Refining a nanobody against a Paenibacillus nucleoside 2-deoxyribosyltransferase-like protein

Target sequence: MLSVIVLGFRMEDVVNIPEIAWAFPDTSASSSLSGREYALIVDKMVDQADVVLVNLQRTGFSCTEVVVMHQAFKQHKFILGVGVQASEPLIDSFVSKQVVELSSAIQHMQKHYMLISQS

Starting nanobody (VHH): QVQLQESGGGLVQPGGSLRLSCAASGRIFYIQLVSWFRQAPGKEREFVAVASWSFGIEFYADSVQGRFTVSRDDAKNTVYLQMNSLKPEDTAVYYCAIDVIDPGSEGTLYWGQGTQVTVSS

Structure prediction before any mutation:
């Protein structure tokens, strides 16, 4: 089971792949949890993640997104960026690999991180 | 929409055990997180435990670490909180909450109605 944090895409933007566990750390759950407990949950999500999938074709990254990317970067997690350009030099520096479109990112994860997956 | 129902609360002596259940009903697409909270009279709601078994997350508030355990039964869409070595300070109304992600949304947090736990005598 590959564990993937998603930043800047929604559930319907990513295909259902049975071998991938998805997490969306900046969800409505944060509105009902204390900030301290939510920060601990996000920290655990990064600890468990194999890949951070990030949409680079946008501006205005949230604090949660920047924290997740920085923590993942510090832990040497693979950060896979989707888009041809990041407008923020710091964000760009966190990214391990850039691909042009989401389908290429999904293909990359299937081929390189799910080597035992046979479909 | 999702509805949650907690059960399993009651009166128990110090040192005793209880198992709370949180049964989910309705259309459930993807559960990201399951949490337990509690609120004693005159106090703010406090965090107890959180789990995501697909993502390998499970952790507990310091006050319950080693005494409480979350578990699940996927066939029944039910989450449990096993509470051991109960203390009077564990007396509270216990709530479950689940973060459900549906297509077209970024997630919805659903809350149960609560179940009373009283540790006394």
């Amino acid at each position: 089971m590959l564990s993937v944090i998603v930043l800047g895409f929604r559930m319907e933007d990513v295909v259902n792949i049975p071998e991938i566990a998805w997490a969306f750390p900046d969800t409505s759950a944060s509105s009902s949890l204390s900030g301290r407990e939510y920060a601990l949950i996000v920290d655990k999500m990064v600890d468990q993640a194999d890949v951070v999938l990030v949409n680079l074709q946008r501006t205005g990254f949230s604090c949660t997104e920047v924290v997740v990317m920085h923590q993942a970067f510090k832990q040497h997690k693979f950060i896979l960026g989707v888009g041809v350009q990041a407008s923020e030099p710091l964000i760009d520096s966190f990214v391990s690999k850039q691909v042009v479109e989401l389908s290429s990112a999904i293909q990359h994860m299937q081929k390189h991180y799910m080597l035992i997956s046979q479909s | 929409q999702v509805q949650l129902q907690e059960s399993g609360g009651g009166l128990v002596q110090p040192g005793g055990s209880l198992r709370l259940s949180c049964a989910a009903s309705g259309r459930i697409f993807y559960i990201q997180l399951v949490s337990w909270f509690r609120q004693a009279p005159g106090k703010e709601r406090e965090f107890v435990a959180v789990a995501s078994w697909s993502f390998g997350i499970e952790f507990y508030a310091d006050s319950v670490q080693g005494r409480f355990t979350v578990s699940r039964d996927d066939a029944k869409n039910t989450v449990y909180l096993q509470m051991n070595s109960l203390k009077p300070e564990d007396t509270a109304v216990y709530y479950c909450a689940i973060d459900v992600i549906d297509p077209g949304s970024e997630g919805t947090l659903y809350w149960g109605q609560g179940t009373q736990v009283t540790v006394s005598s």

The site on the target spans strand residues 3–5 and 21–23, a helical face from Glu37 to Gln48, a serine-rich loop from Phe24 to Leu33, and the area around Met11 and Glu12. Both chains are numbered sequentially, without an antibody scheme. All structures and binding outcomes here are computed predictions, and none comes from an experiment.

Each design is compared with the parent, the best design so far. Changes are always in the nanobody.

1. Q32L/S105L. In CDR1, Gln32 hydrogen-bonds to the backbone of target Phe24 and rests against target Phe24 and Met45, while Ser105 in CDR3 has no steady contact. The design scores far below the parent and yields no reliable pose. Leucine cannot supply glutamine's hydrogen bond, a plausible cost, though either change could be responsible.

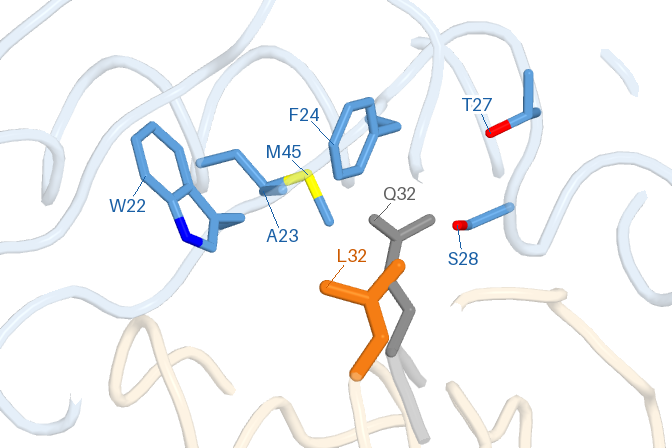
Q32L beside target Phe24, Thr27 and Met45, with the old side chain gray, the new one orange and target residues blue. Only one of the repeated predictions is pictured each time, with dashes for its possible hydrogen bonds; the discussion ignores those that don't recur across predictions.

2. F55A/D99N. Phe55 in CDR2 sits among target residues 3–5, 21–23, Met45, Gln48 and Ala49, whereas Asp99 in CDR3 only grazes target Ser28 and Ala29. Binding is predicted to be much weaker, and no dependable pose emerges. Removing the ring probably empties a largely hydrophobic pocket, although Asn99 may contribute.

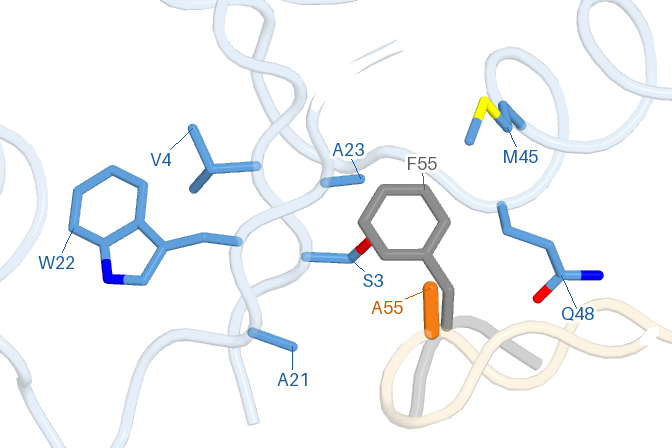
F55A among target Val4, Trp22, Ala23 and Met45.

3. G104S. The backbone of Gly104 in CDR3 hydrogen-bonds to target Glu12. The design scores about level with the parent, which is retained. Ser104 merely brushes the target, but neighboring Pro103 gains backbone hydrogen bonds with target Met11 and Glu12. Ser105 meets target Arg10, and Ile101 leaves target Phe24. The loop seems to trade one set of contacts for another.

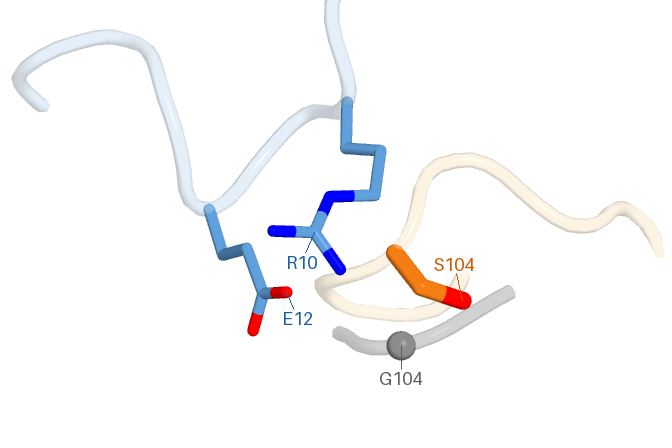
G104S near target Arg10 and Glu12.

4. V50D. Val50 in CDR2 lies against target Ile41. This change underperforms badly in silico, leaving no trustworthy pose. A carboxylate pressed against isoleucine would give up water without gaining a polar partner, which likely explains the loss.

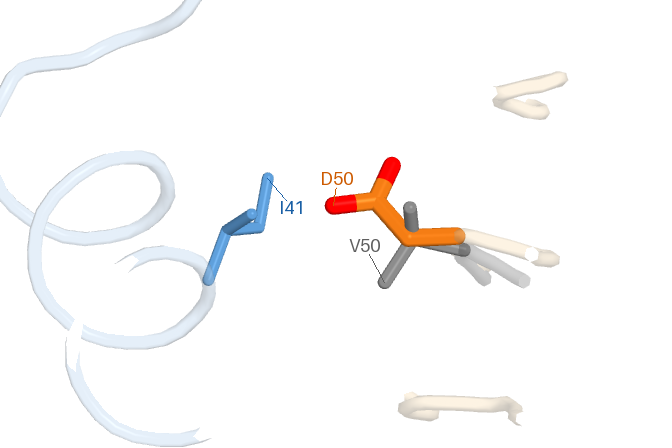
V50D near target Ile41, with the variant laid onto the parent's pose.

5. G107L. Gly107 in CDR3 has no lasting contact with the target. The design is predicted to bind more tightly and becomes the parent. Leu107 lies along target Thr27, Ser30 and Ser31, so added nonpolar contact with this loop probably helps. Elsewhere, nanobody Leu33 shifts from target Met45 to Tyr38, and framework Ser35 gains a hydrogen bond to target Ser32.

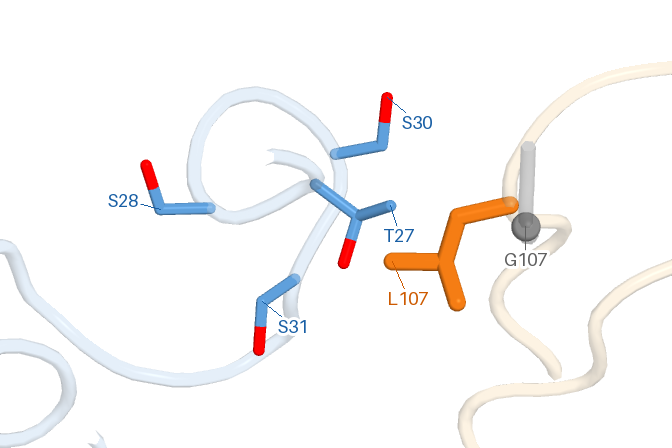
G107L beside target Thr27, Ser30 and Ser31.

6. L33V/D102S. Nanobody Leu33 in CDR1 contacts target Tyr38 and Ile41, and Asp102 in CDR3 skims target Glu12. The pair is far inferior by the score. Val33 keeps only target Ile41, Ser102 hardly reaches target Met11, and framework contacts with target Ser32 and Leu33 disappear. Valine may be too short here, but its effect is not isolated.

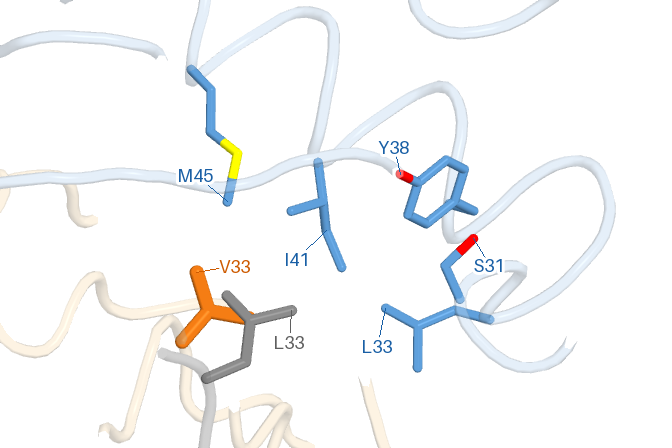
L33V near target Tyr38, Ile41 and Met45.

7. F55W/L109E. Phe55 fills its pocket beside the target strands, and Leu109 in CDR3 leans on target Ser32. Predicted binding is essentially unchanged, so the parent stays. Trp55 keeps the pocket contacts and hydrogen-bonds to the backbone of target Trp22. Glu109 hydrogen-bonds to target Ser32, while Ser35 loses its own bond there. Both changes appear tolerated, though a gain could be masking a loss.

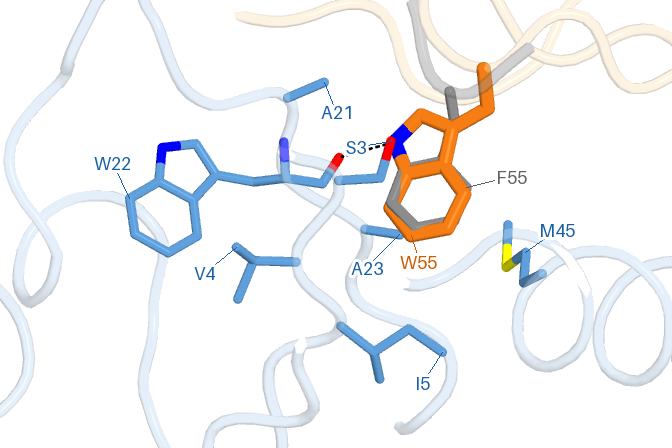
F55W among target Val4, Trp22, Ala23 and Met45.

8. V34I/D99L. Val34 in CDR1 makes no steady target contact, while Asp99 in this parent hydrogen-bonds to target Ser31. The design falls far below the parent in score. Ile34 stays clear of the target, Leu99 only grazes target Ala29 and Tyr38, and framework contacts with the serine-rich loop are lost. The missing polar group at 99 is a likely cause, though Ile34 could disturb the nanobody internally.

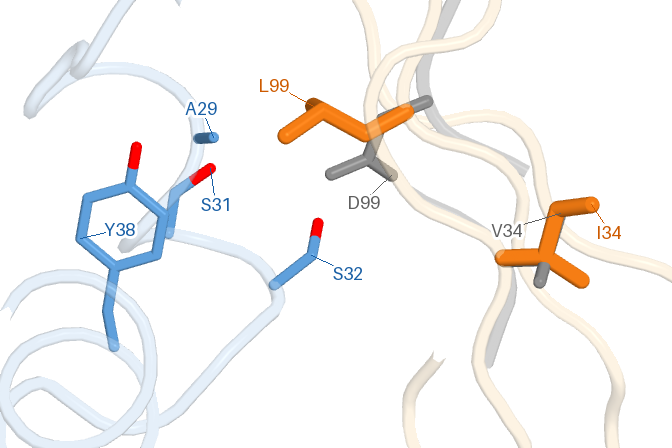
D99L and V34I with target Ala29, Ser31, Ser32 and Tyr38.

9. Y30P/F59I. Tyr30 in CDR1 touches target Met11 and hydrogen-bonds to the backbone of target Trp22, and Phe59 in CDR2 covers target Leu40 and Lys44. The design is predicted to bind far worse, with no credible pose. Proline removes the phenol group and constrains the backbone, which could unseat CDR1, but this design alone cannot separate the changes.

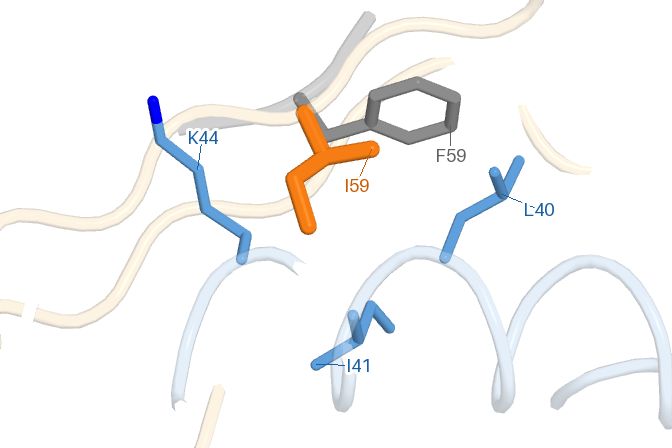
F59I beside target Leu40, Ile41 and Lys44.

10. L107Q. Leu107 rests on target Thr27, Ser30 and Ser31. Glutamine underperforms leucine in silico. Gln107 holds no steady contact, and nanobody Leu33 loses target Tyr38. The flexible, polar side chain may prefer solvent to lying against the loop.

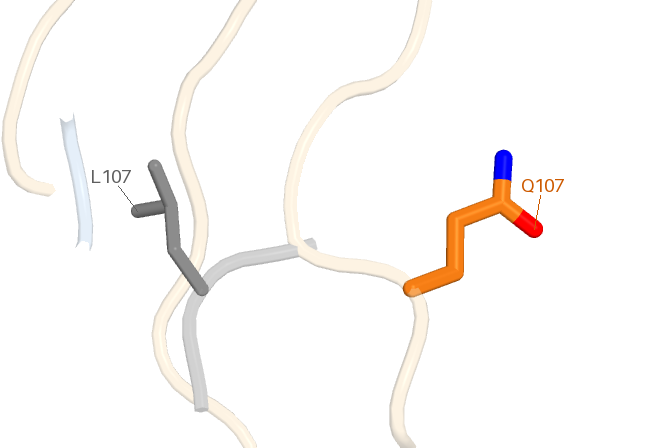
L107Q, with the parent laid onto the new pose and no target residue close enough to draw.

11. L33F. Nanobody Leu33 sits against target Tyr38 and Ile41. With phenylalanine, the design is predicted to bind more weakly. The ring reaches target Ser28, Ile41 and Met45 but leaves Tyr38, and both Asp99 and Leu107 lose target Ser31. The extra bulk may disturb how CDR3 meets the loop.

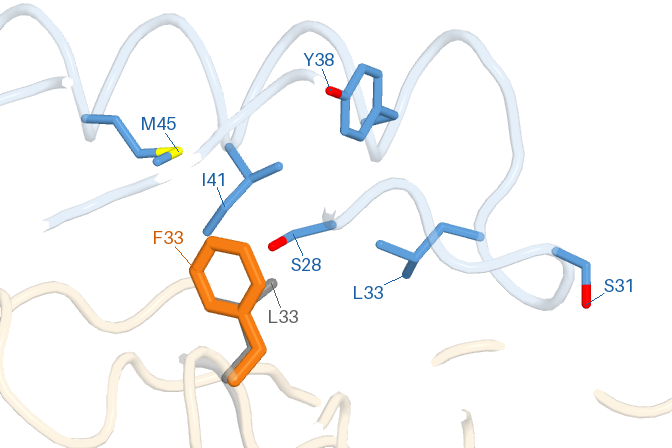
L33F among target Ser28, Ser31, Tyr38, Ile41 and Met45.

12. D99Q/L107A. Asp99 hydrogen-bonds to target Ser31, and Leu107 covers target Thr27, Ser30 and Ser31. This design outperforms the parent in silico and replaces it. Gln99 hydrogen-bonds to the backbone of target Thr27 and Ser30 and to the Thr27 side chain. Ala107 still touches target Thr27, and its backbone hydrogen-bonds to target Ser30. A longer amide and a smaller neighbor may fit the loop better together, so the credit belongs to the pair.

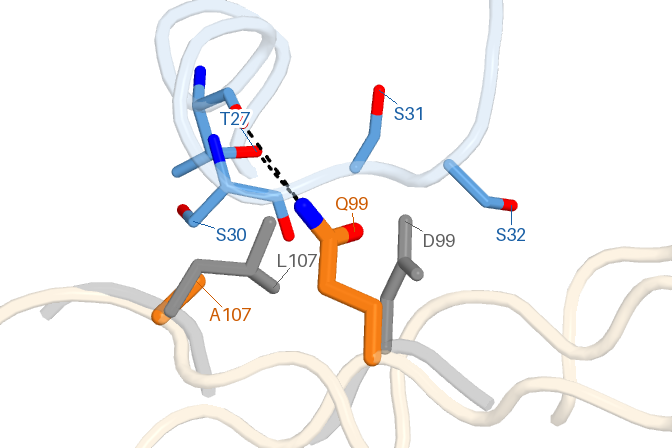
D99Q and L107A along target Thr27, Ser30, Ser31 and Ser32.

13. Q32L/Q99N. Gln32 now hydrogen-bonds to target Thr27 as well as the Phe24 backbone, and Gln99 bonds to target Thr27 and Ser30. Much weaker binding is predicted. Leu32 retains only nonpolar contact with target Phe24, Asn99 just brushes target Ser32, and Ala107 loses its backbone bond. Leucine lacks the amide and asparagine probably lacks the reach, so both may undo the polar network.

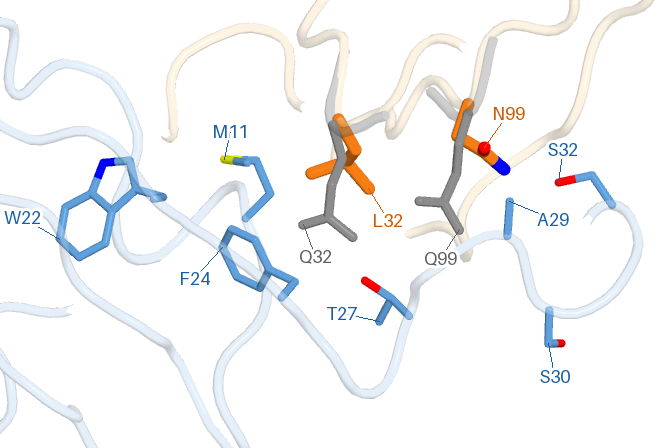
Q32L and Q99N near target Phe24, Thr27, Ser30 and Ser32.

14. S52L/F59I. Ser52 in CDR2 has no steady contact, while Phe59 lies on target Leu40, Ile41 and Lys44. The design is superior by the score and is carried forward. Leu52 reaches target Met45, Ile59 preserves the ring's contacts, and framework Phe37 gains target Leu33. New hydrophobic contact at 52 is a plausible source of the gain, though it is not tested alone. Ile59 being tolerated here also points toward Pro30 as the trouble in design 9.

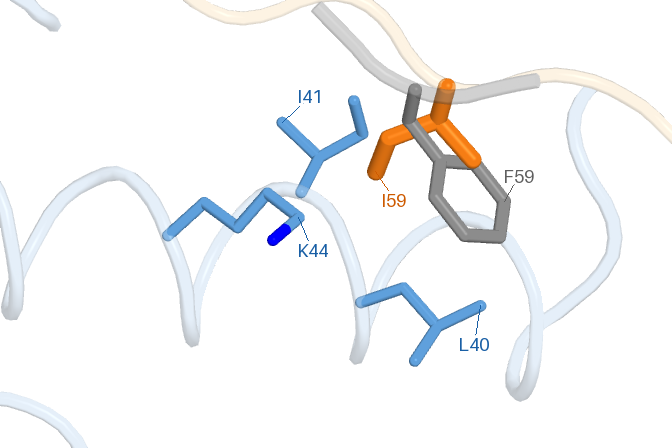
F59I against target Leu40, Ile41 and Lys44.

15. L52Y/L109G. Leu52 touches target Met45, and Leu109 spans target Ser30 to Ser32. The result scores well below the parent, a large drop. Tyr52 adds contact with target Ala23 and a hydrogen bond to the Phe24 backbone, but Tyr30 loses its bond to target Trp22, and Gly109 makes no steady contact. Crowding at 52, lost contact at 109, or both may outweigh the new bond.

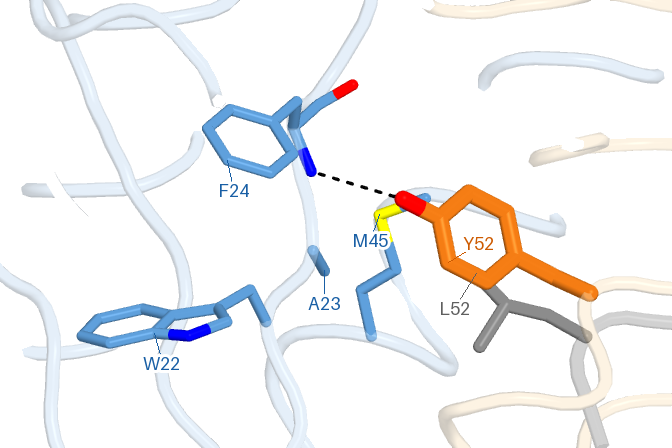
L52Y near target Trp22, Ala23, Phe24 and Met45.

16. L33P/G104L. Nanobody Leu33 now only skirts target Ser31, Leu33, Tyr38 and Ile41, and the Gly104 backbone bonds to target Glu12. The design is predicted to bind far more weakly. Pro33 scarcely meets target Ile41, Leu104 has no steady contact, and Gln32 and Gln99 lose hydrogen bonds to the serine-rich loop. Either change may distort the CDR that carries it.

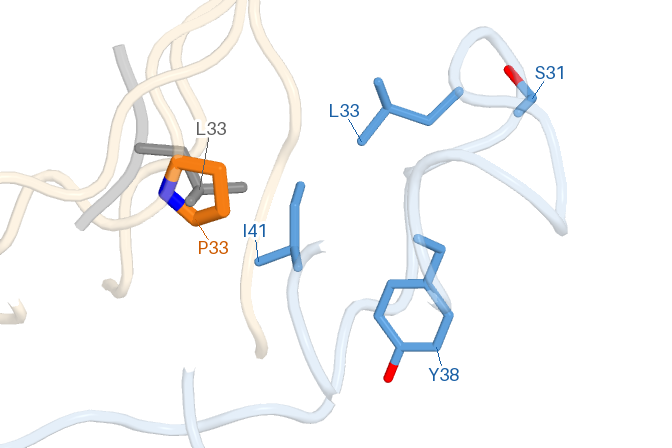
L33P near target Ser31, Leu33, Tyr38 and Ile41.

Design 14 is the best overall. It differs from the start by S52L/F59I/D99Q/G107A, scores far above it, and has a confidently predicted interface.

Final nanobody: QVQLQESGGGLVQPGGSLRLSCAASGRIFYIQLVSWFRQAPGKEREFVAVALWSFGIEIYADSVQGRFTVSRDDAKNTVYLQMNSLKPEDTAVYYCAIQVIDPGSEATLYWGQGTQVTVSS

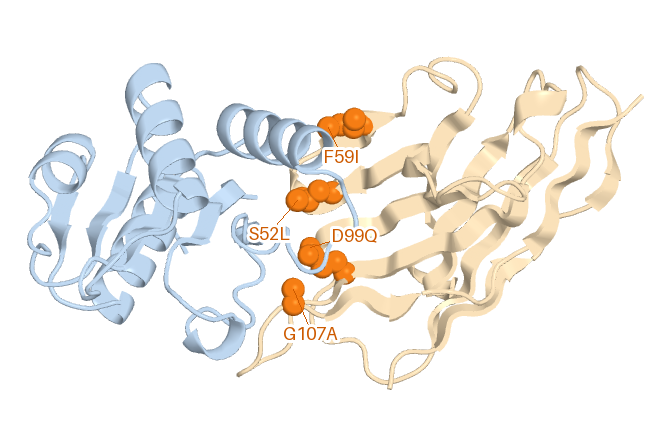
The final complex, with the target pale blue, the nanobody pale orange and side chains that differ from the start as orange spheres.

Against the target's strands and helical face, the predictions favor a hydrophobic CDR2: a large aromatic at 55, and nonpolar Val50, Leu52, Ile57 and Ile59 over target Leu40, Ile41, Lys44 and Met45. Along target residues 22–32, they favor hydrogen bonding from Tyr30, Gln32 and Gln99, with a nonpolar residue at 107, alanine when paired with Gln99. Leu109 and framework Phe37, Phe47 and Trp111 complete the contact around target Ser32 and Leu33. Leucine is the best residue tried at nanobody position 33.

Taken singly, a charge at 50, phenylalanine at 33 and glutamine at 107 all weaken predicted binding. Paired changes, with less certainty, argue against prolines in CDR1, shrinking 55 or 109, tyrosine at 52, leucine at 104, and losing either glutamine. Throughout, the predictions favor new contacts that leave the neighboring ones intact.